# Designing a nanobody against a bacterial carrier domain-containing protein

The target is a bacterial carrier domain-containing protein, or possibly one domain of it.

Target sequence: MAITETQIQETMFKLLQKIAPGSSPETLGKDDDVRETLGIDSYDFLNFMIGLNEEFGVETPETDYGKLITLNDIVQYISTHAQQ

Starting nanobody: QVQLVETGGGLVQPGGSLRLSCTASGFDFSDYSMNWVRQAPGKGLEWLSRISMFGFNIKYADSVKGRFTISRDNAKNTLYLQMNSLQPDDTAVYFCARSGFPLERRSGAFDSWGQGTQVTVSS

The site is mostly helical. It includes the target's basic K14 and K18, acidic E54 and E55, and nonpolar I3, L15, I19, I50 and F56. All three nanobody binding loops, CDR1, CDR2 and CDR3, reach it.

Numbering is sequential along each chain rather than by an antibody scheme, and residues belong to the nanobody unless assigned to the target. Each round mutates the template, the best design so far. Every complex here is a computed model, so every outcome is predicted rather than measured.

1. What does Y32F + L103Q do? Y32 in CDR1 grazes target K18, while L103 in CDR3 lies against target Y43, L46, N47 and I50. Result: Predicted affinity holds about level, and the template stays. F32 has no steady contact, and Q103 trades leucine's contacts for a backbone hydrogen bond to target Y43. That packing seems dispensable.

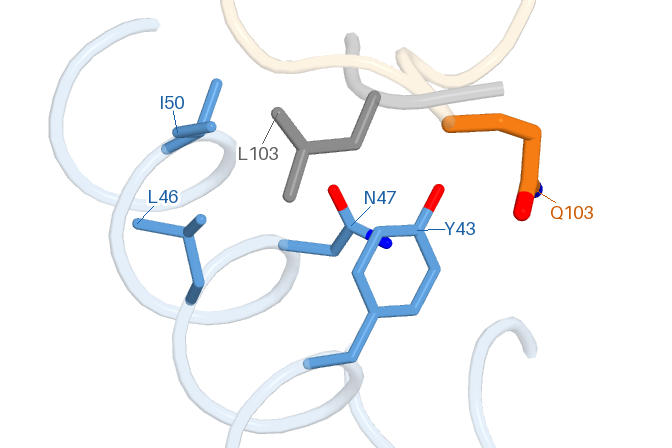
L103Q beside target Y43, L46, N47 and I50, with the old side chain gray, the new one orange and target residues blue. In every panel, a dashed line is a polar contact in that particular model; the text follows the consensus of the predictions, so the two can differ.

2. S33 in CDR1 and S52 in CDR2 hydrogen-bond to target E54 and E55, respectively. What follows from S33N + S52I? Result: Predicted affinity decreases sharply, and no reliable complex emerges. Small hydroxyl side chains may fit beside these carboxylates where larger groups cannot.

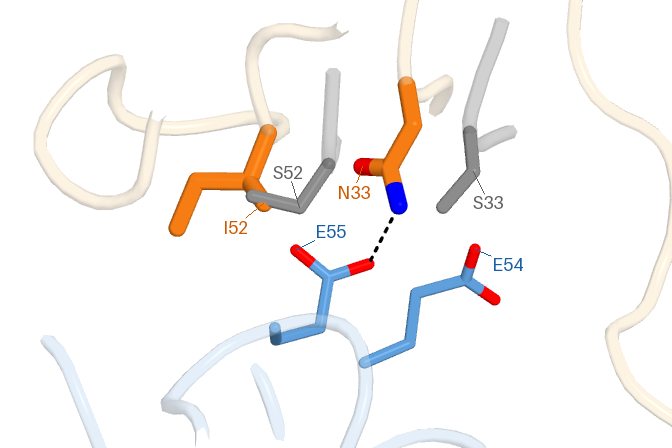
S52I and S33N with target E54 and E55.

3. How does S33V + S52N fare at the same two glutamate contacts? Result: It falls far behind in silico, without a dependable binding geometry. Valine's side chain cannot hydrogen-bond, and asparagine's reaches farther than serine's, so either could be responsible.

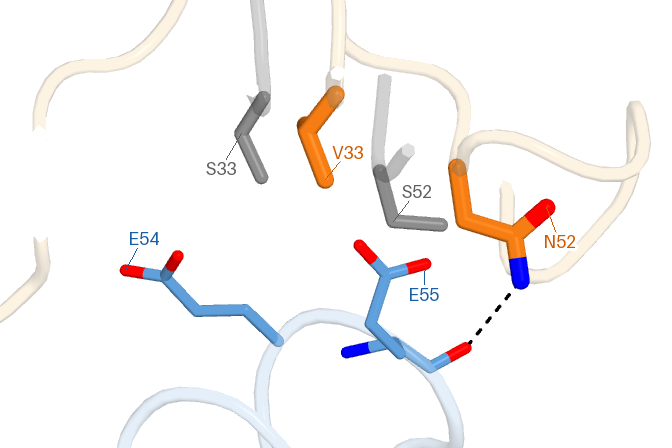
S52N and S33V with target E54 and E55.

4. In CDR2, F54 rests on target E10, T11, K14 and E55, and F56 on target I3, Q7, E55 and F56. What about F54M + F56Y? Result: Predicted affinity increases, and this becomes the template. Y56 keeps the same partners, M54 retains target K14 and E55, and G55 gains a backbone hydrogen bond to target E55. Flexible methionine may help the loop settle, though neither mutation is tested alone.

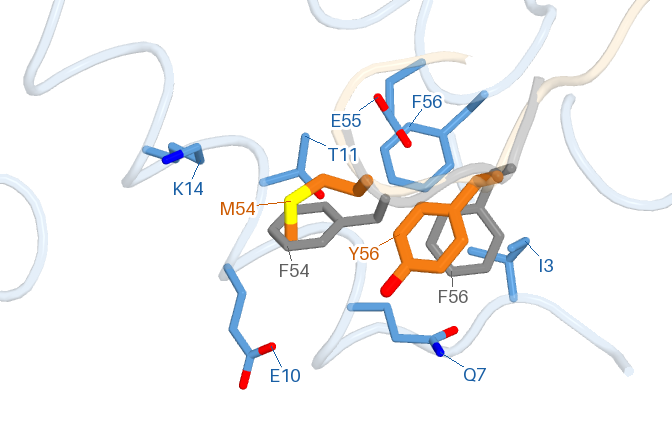
F56Y and F54M among target I3, Q7, E10, T11, K14, E55 and F56.

5. M53 in CDR2 nestles against target K14 and L15, and Y56 covers the patch around target I3. Where does M53K + Y56F lead? Result: The design greatly underperforms in silico and cannot be placed with confidence. Since phenylalanine already served at 56 in the starting design, suspicion falls on K53, which would bring positive charge beside a lysine and a leucine.

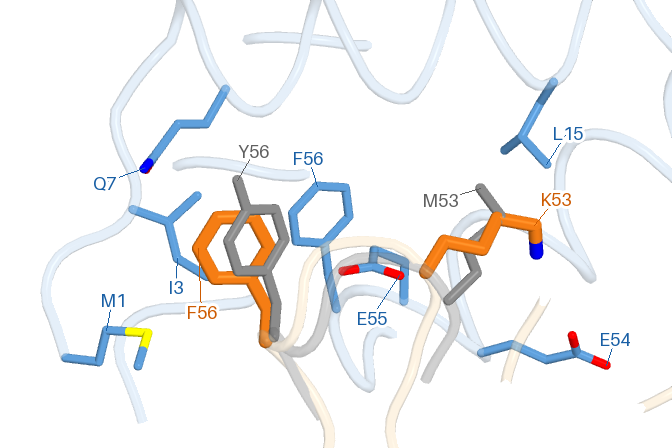
Y56F and M53K with target I3, Q7, L15, E55 and F56.

6. What if S52N + M53R replaces the serine bonded to target E55 and the methionine against target K14 and L15? Result: A large decrease in predicted affinity follows, with no trustworthy complex. Crowding at 52 and misplaced charge at 53 are both plausible causes.

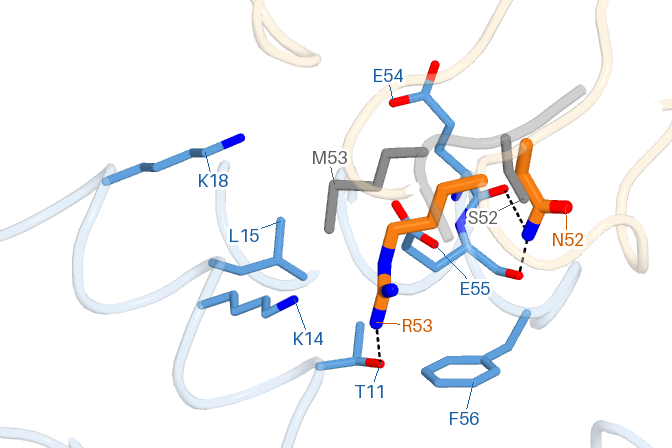
M53R and S52N near target K14, L15, E54 and E55.

7. In CDR3, F101 leans on target K18, and S107 has no stable partner. Does F101I + S107R matter? Result: Predicted affinity is essentially unchanged, and neither mutation is kept. Neither new residue holds a contact, suggesting that the ring's packing contributes little here.

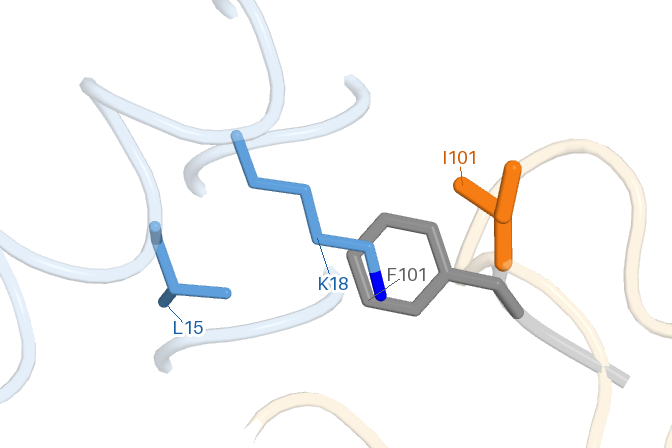
F101I beside target L15 and K18.

8. D31 in CDR1 forms a salt bridge with target K14 and touches target K18, while M54 meets target K14 and E55. How does D31S + M54Y compare? Result: It roughly ties in silico, so the template stands. S31 loses the salt bridge, Y54 lies against target Q7, T11 and E55, and Y56 gains target M1 and A2. Gains may offset losses.

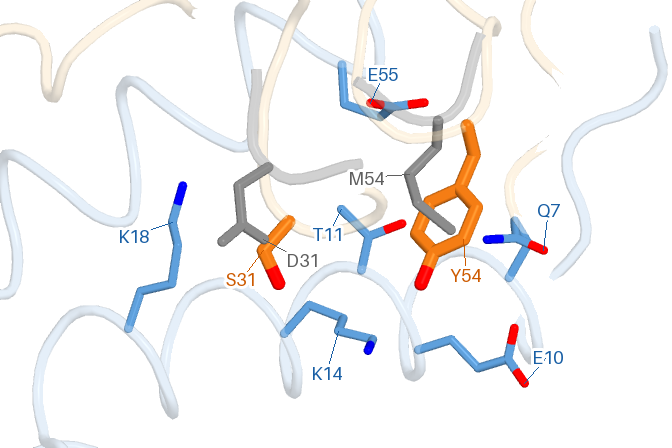
M54Y and D31S among target Q7, T11, K14, K18 and E55.

9. G55 in CDR2 bonds through its backbone to target E55, and P102 in CDR3 touches target I50. What comes of G55Y + P102V? Result: Predicted affinity decreases. Both interactions survive and M54 gains target T11, so contacts do not explain the loss. Glycine and proline have unusual backbone preferences that may support these loops' shapes.

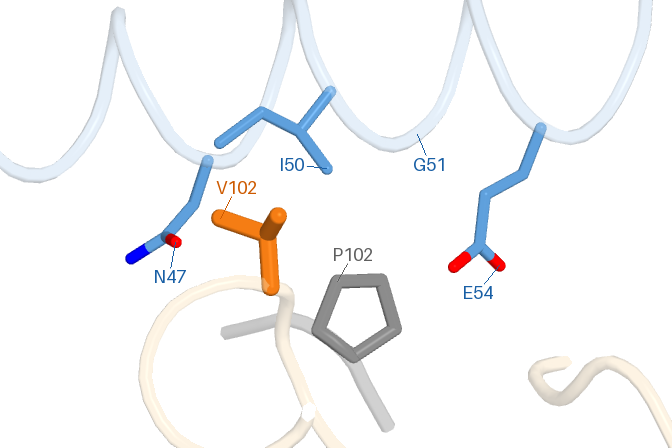
P102V with target N47, I50, G51 and E54.

10. What happens with F101I + R105H, given that F101 rests on target K18 and R105 in CDR3 has no lasting contact? Result: Predicted affinity stays about the same, as does the choice of template. Neither replacement engages the target steadily, again suggesting tolerance at 101.

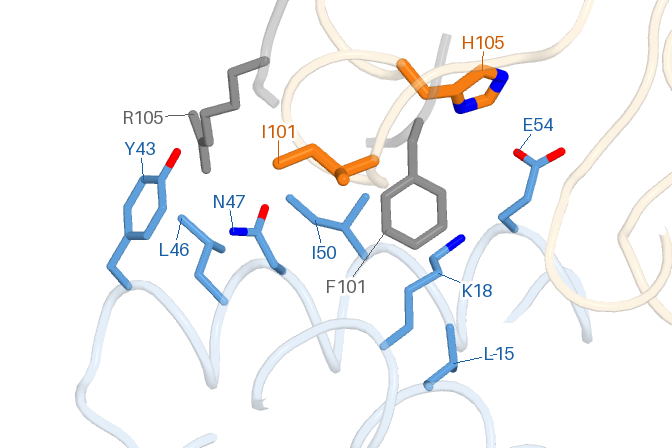
F101I and R105H with target L15, K18, Y43, N47 and I50.

11. In this template S33 only brushes target E54, while Y56 sits on target I3, Q7, E55 and F56. How will S33Y + Y56R do? Result: It underperforms heavily in silico, and its placement is uncertain. Tyrosine may be too bulky at 33, or arginine may suit the partly nonpolar patch poorly.

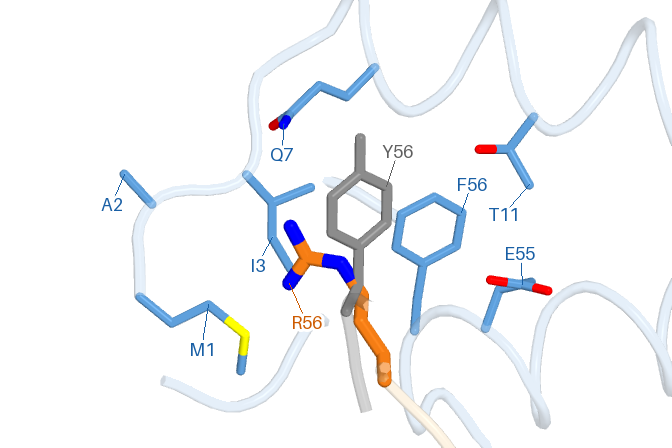
Y56R among target I3, Q7, T11, E55 and F56.

12. S30 in CDR1 hydrogen-bonds to target K14, which M54 also touches. What is the effect of S30Y + M54R? Result: Predicted affinity decreases steeply, leaving no credible complex. Position 54 accepts phenylalanine, methionine and tyrosine, so arginine's charge near that lysine is a likelier problem than its size. Bulk at 30 may also hurt.

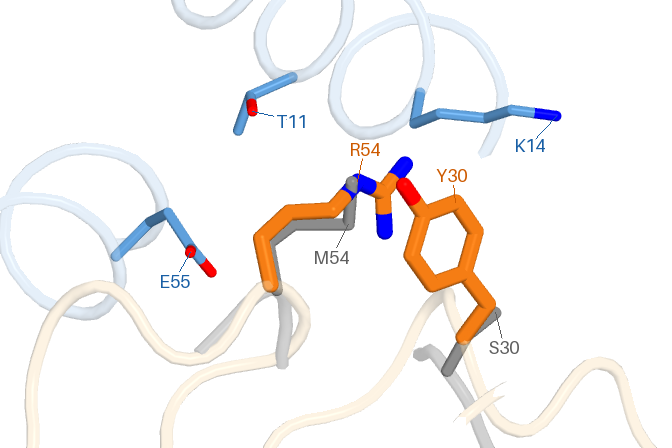
M54R and S30Y near target T11, K14 and E55.

13. And S30D + F110I, which changes that same partner of target K14 and a CDR3 residue without steady contact? Result: The pair outperforms the template in silico and is carried forward. D30 forms a salt bridge with target K14, and E104 reaches target Y43, although D31 and L103 lose backbone hydrogen bonds. Charge pairing is the likely benefit, but I110 could contribute indirectly.

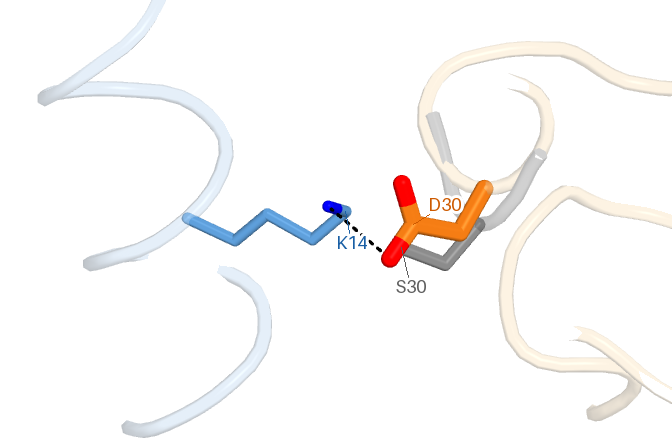
S30D beside target K14.

14. F101 still lies on target K18, while L103 now just skims target N47. What does F101I + L103P bring? Result: There is no appreciable change in predicted affinity, and the template remains. I101 grazes target K18, P103 grazes target Y43 and N47, and E104 loses its contact. This stretch of CDR3 appears forgiving.

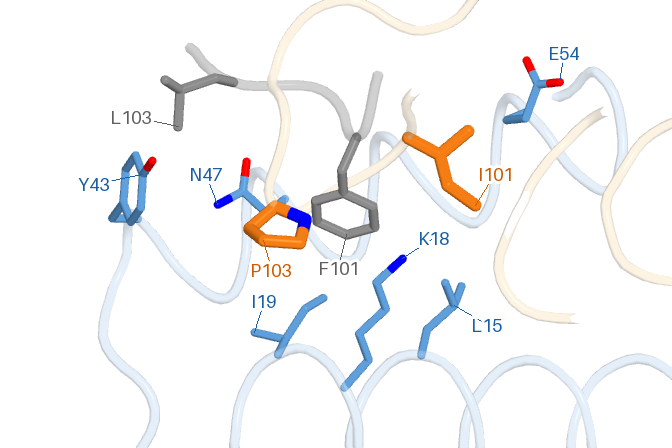
F101I and L103P with target L15, K18, I19, Y43 and N47.

15. S52 bonds to target E55, and M53 adjoins target K14 and L15. How does S52Y + M53D turn out? Result: Predicted affinity decreases greatly, with no convincing docked arrangement. Tyrosine may crowd the glutamate, while aspartate would remove nonpolar packing and put negative charge near it.

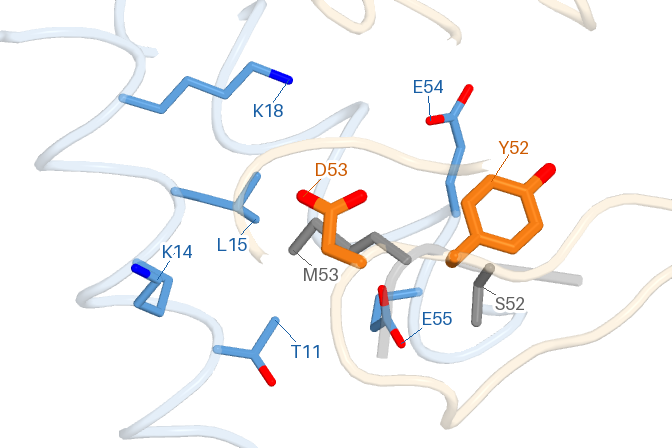
M53D and S52Y near target K14, L15, E54 and E55.

16. What does M53K + Y56F do in the present template, where M53 still meets target K14 and L15 and Y56 the patch around target I3? Result: It underperforms by a wide margin in silico. F56 preserves tyrosine's contacts, but K53 keeps only its backbone hydrogen bond to target E55, and D31, M54 and E104 also lose packing. This points more firmly to lysine as the cause.

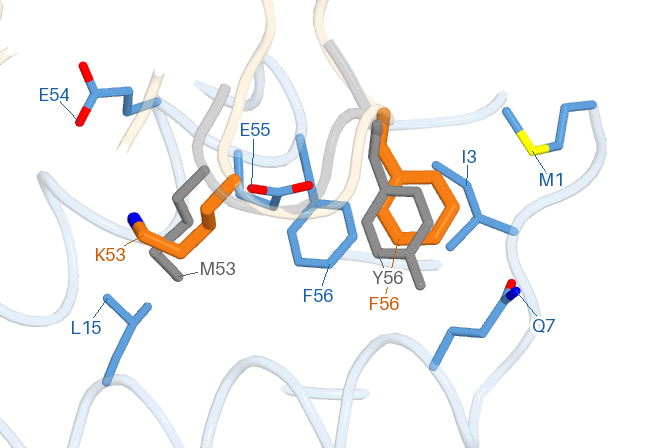
Y56F and M53K beside target I3, Q7, L15, E55 and F56.

17. S33 hydrogen-bonds to target E54, and S107 lightly touches target I50. What should we expect from S33D + S107K? Result: Predicted affinity decreases. D33 sits close to target E54 and E55, while K107 merely grazes target E54. Repulsion between carboxylates is the probable cost.

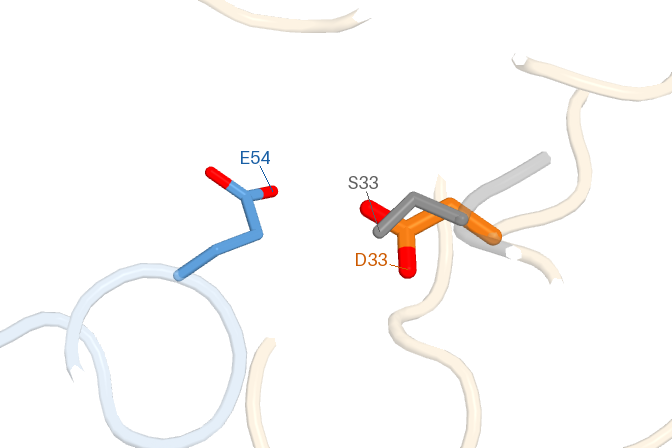
S33D beside target E54.

18. In CDR3, G100 has no steady partner, and L103 skims target N47. How does G100K + L103P perform? Result: Predicted affinity increases, and both mutations enter the template. P103 rests against target I50, E104 leaves target Y43, and K100 makes no lasting contact. Proline may stiffen the loop, but it brought no gain alongside F101I, so K100 or the combination may matter.

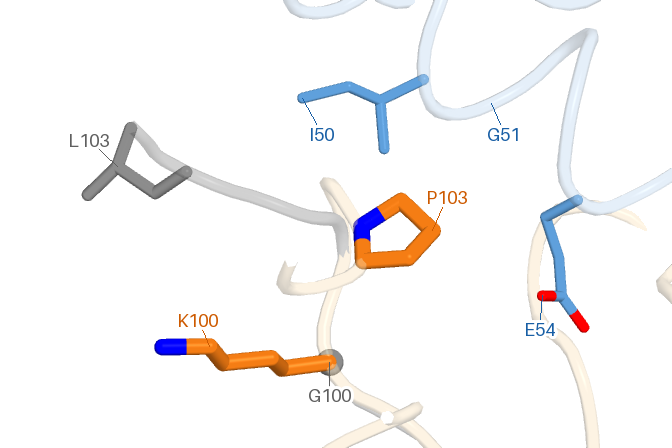
L103P and G100K near target I50, G51 and E54, with the old binder laid onto the new pose.

The best design is that of round 18, carrying S30D + F54M + F56Y + G100K + L103P + F110I. It far outperforms the start in silico, and its interface is modeled with moderate confidence.

Final nanobody: QVQLVETGGGLVQPGGSLRLSCTASGFDFDDYSMNWVRQAPGKGLEWLSRISMMGYNIKYADSVKGRFTISRDNAKNTLYLQMNSLQPDDTAVYFCARSKFPPERRSGAIDSWGQGTQVTVSS

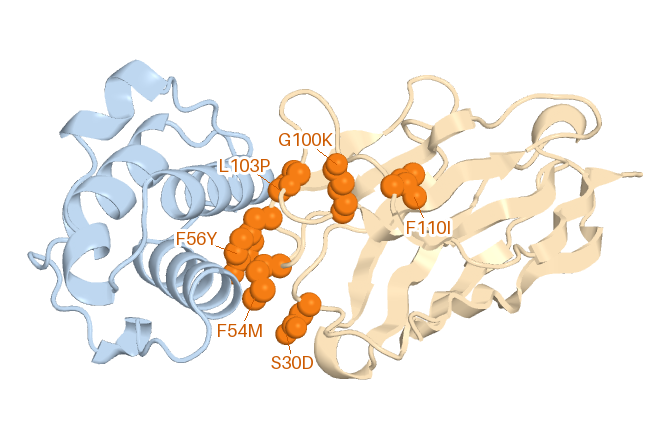
The final complex, with the target pale blue, the binder pale orange and side chains that differ from the start as orange spheres.

What, then, does this target want? The predictions favor a CDR2 whose backbone, from 53 to 57, hydrogen-bonds to target E55. Around it they favor small serines at 33 and 52 beside target E54 and E55, with R50, never varied, bridging to target E54. They also favor methionine at 53 against target L15, an uncharged packing residue at 54, an aromatic ring at 56, and acidic side chains facing target K14, particularly at 30.

CDR3 is more tolerant at 101 and 103. The best model has K100, with F101 against target L15, K18 and I19, and prolines at 102 and 103 against target N47 and I50.

The predictions argue against larger residues at 33 and 52, an acid at 33, charge at 53, arginine at 54 or 56, and replacing G55 and P102 together. Because the mutations all come in pairs, each single-position preference remains an inference.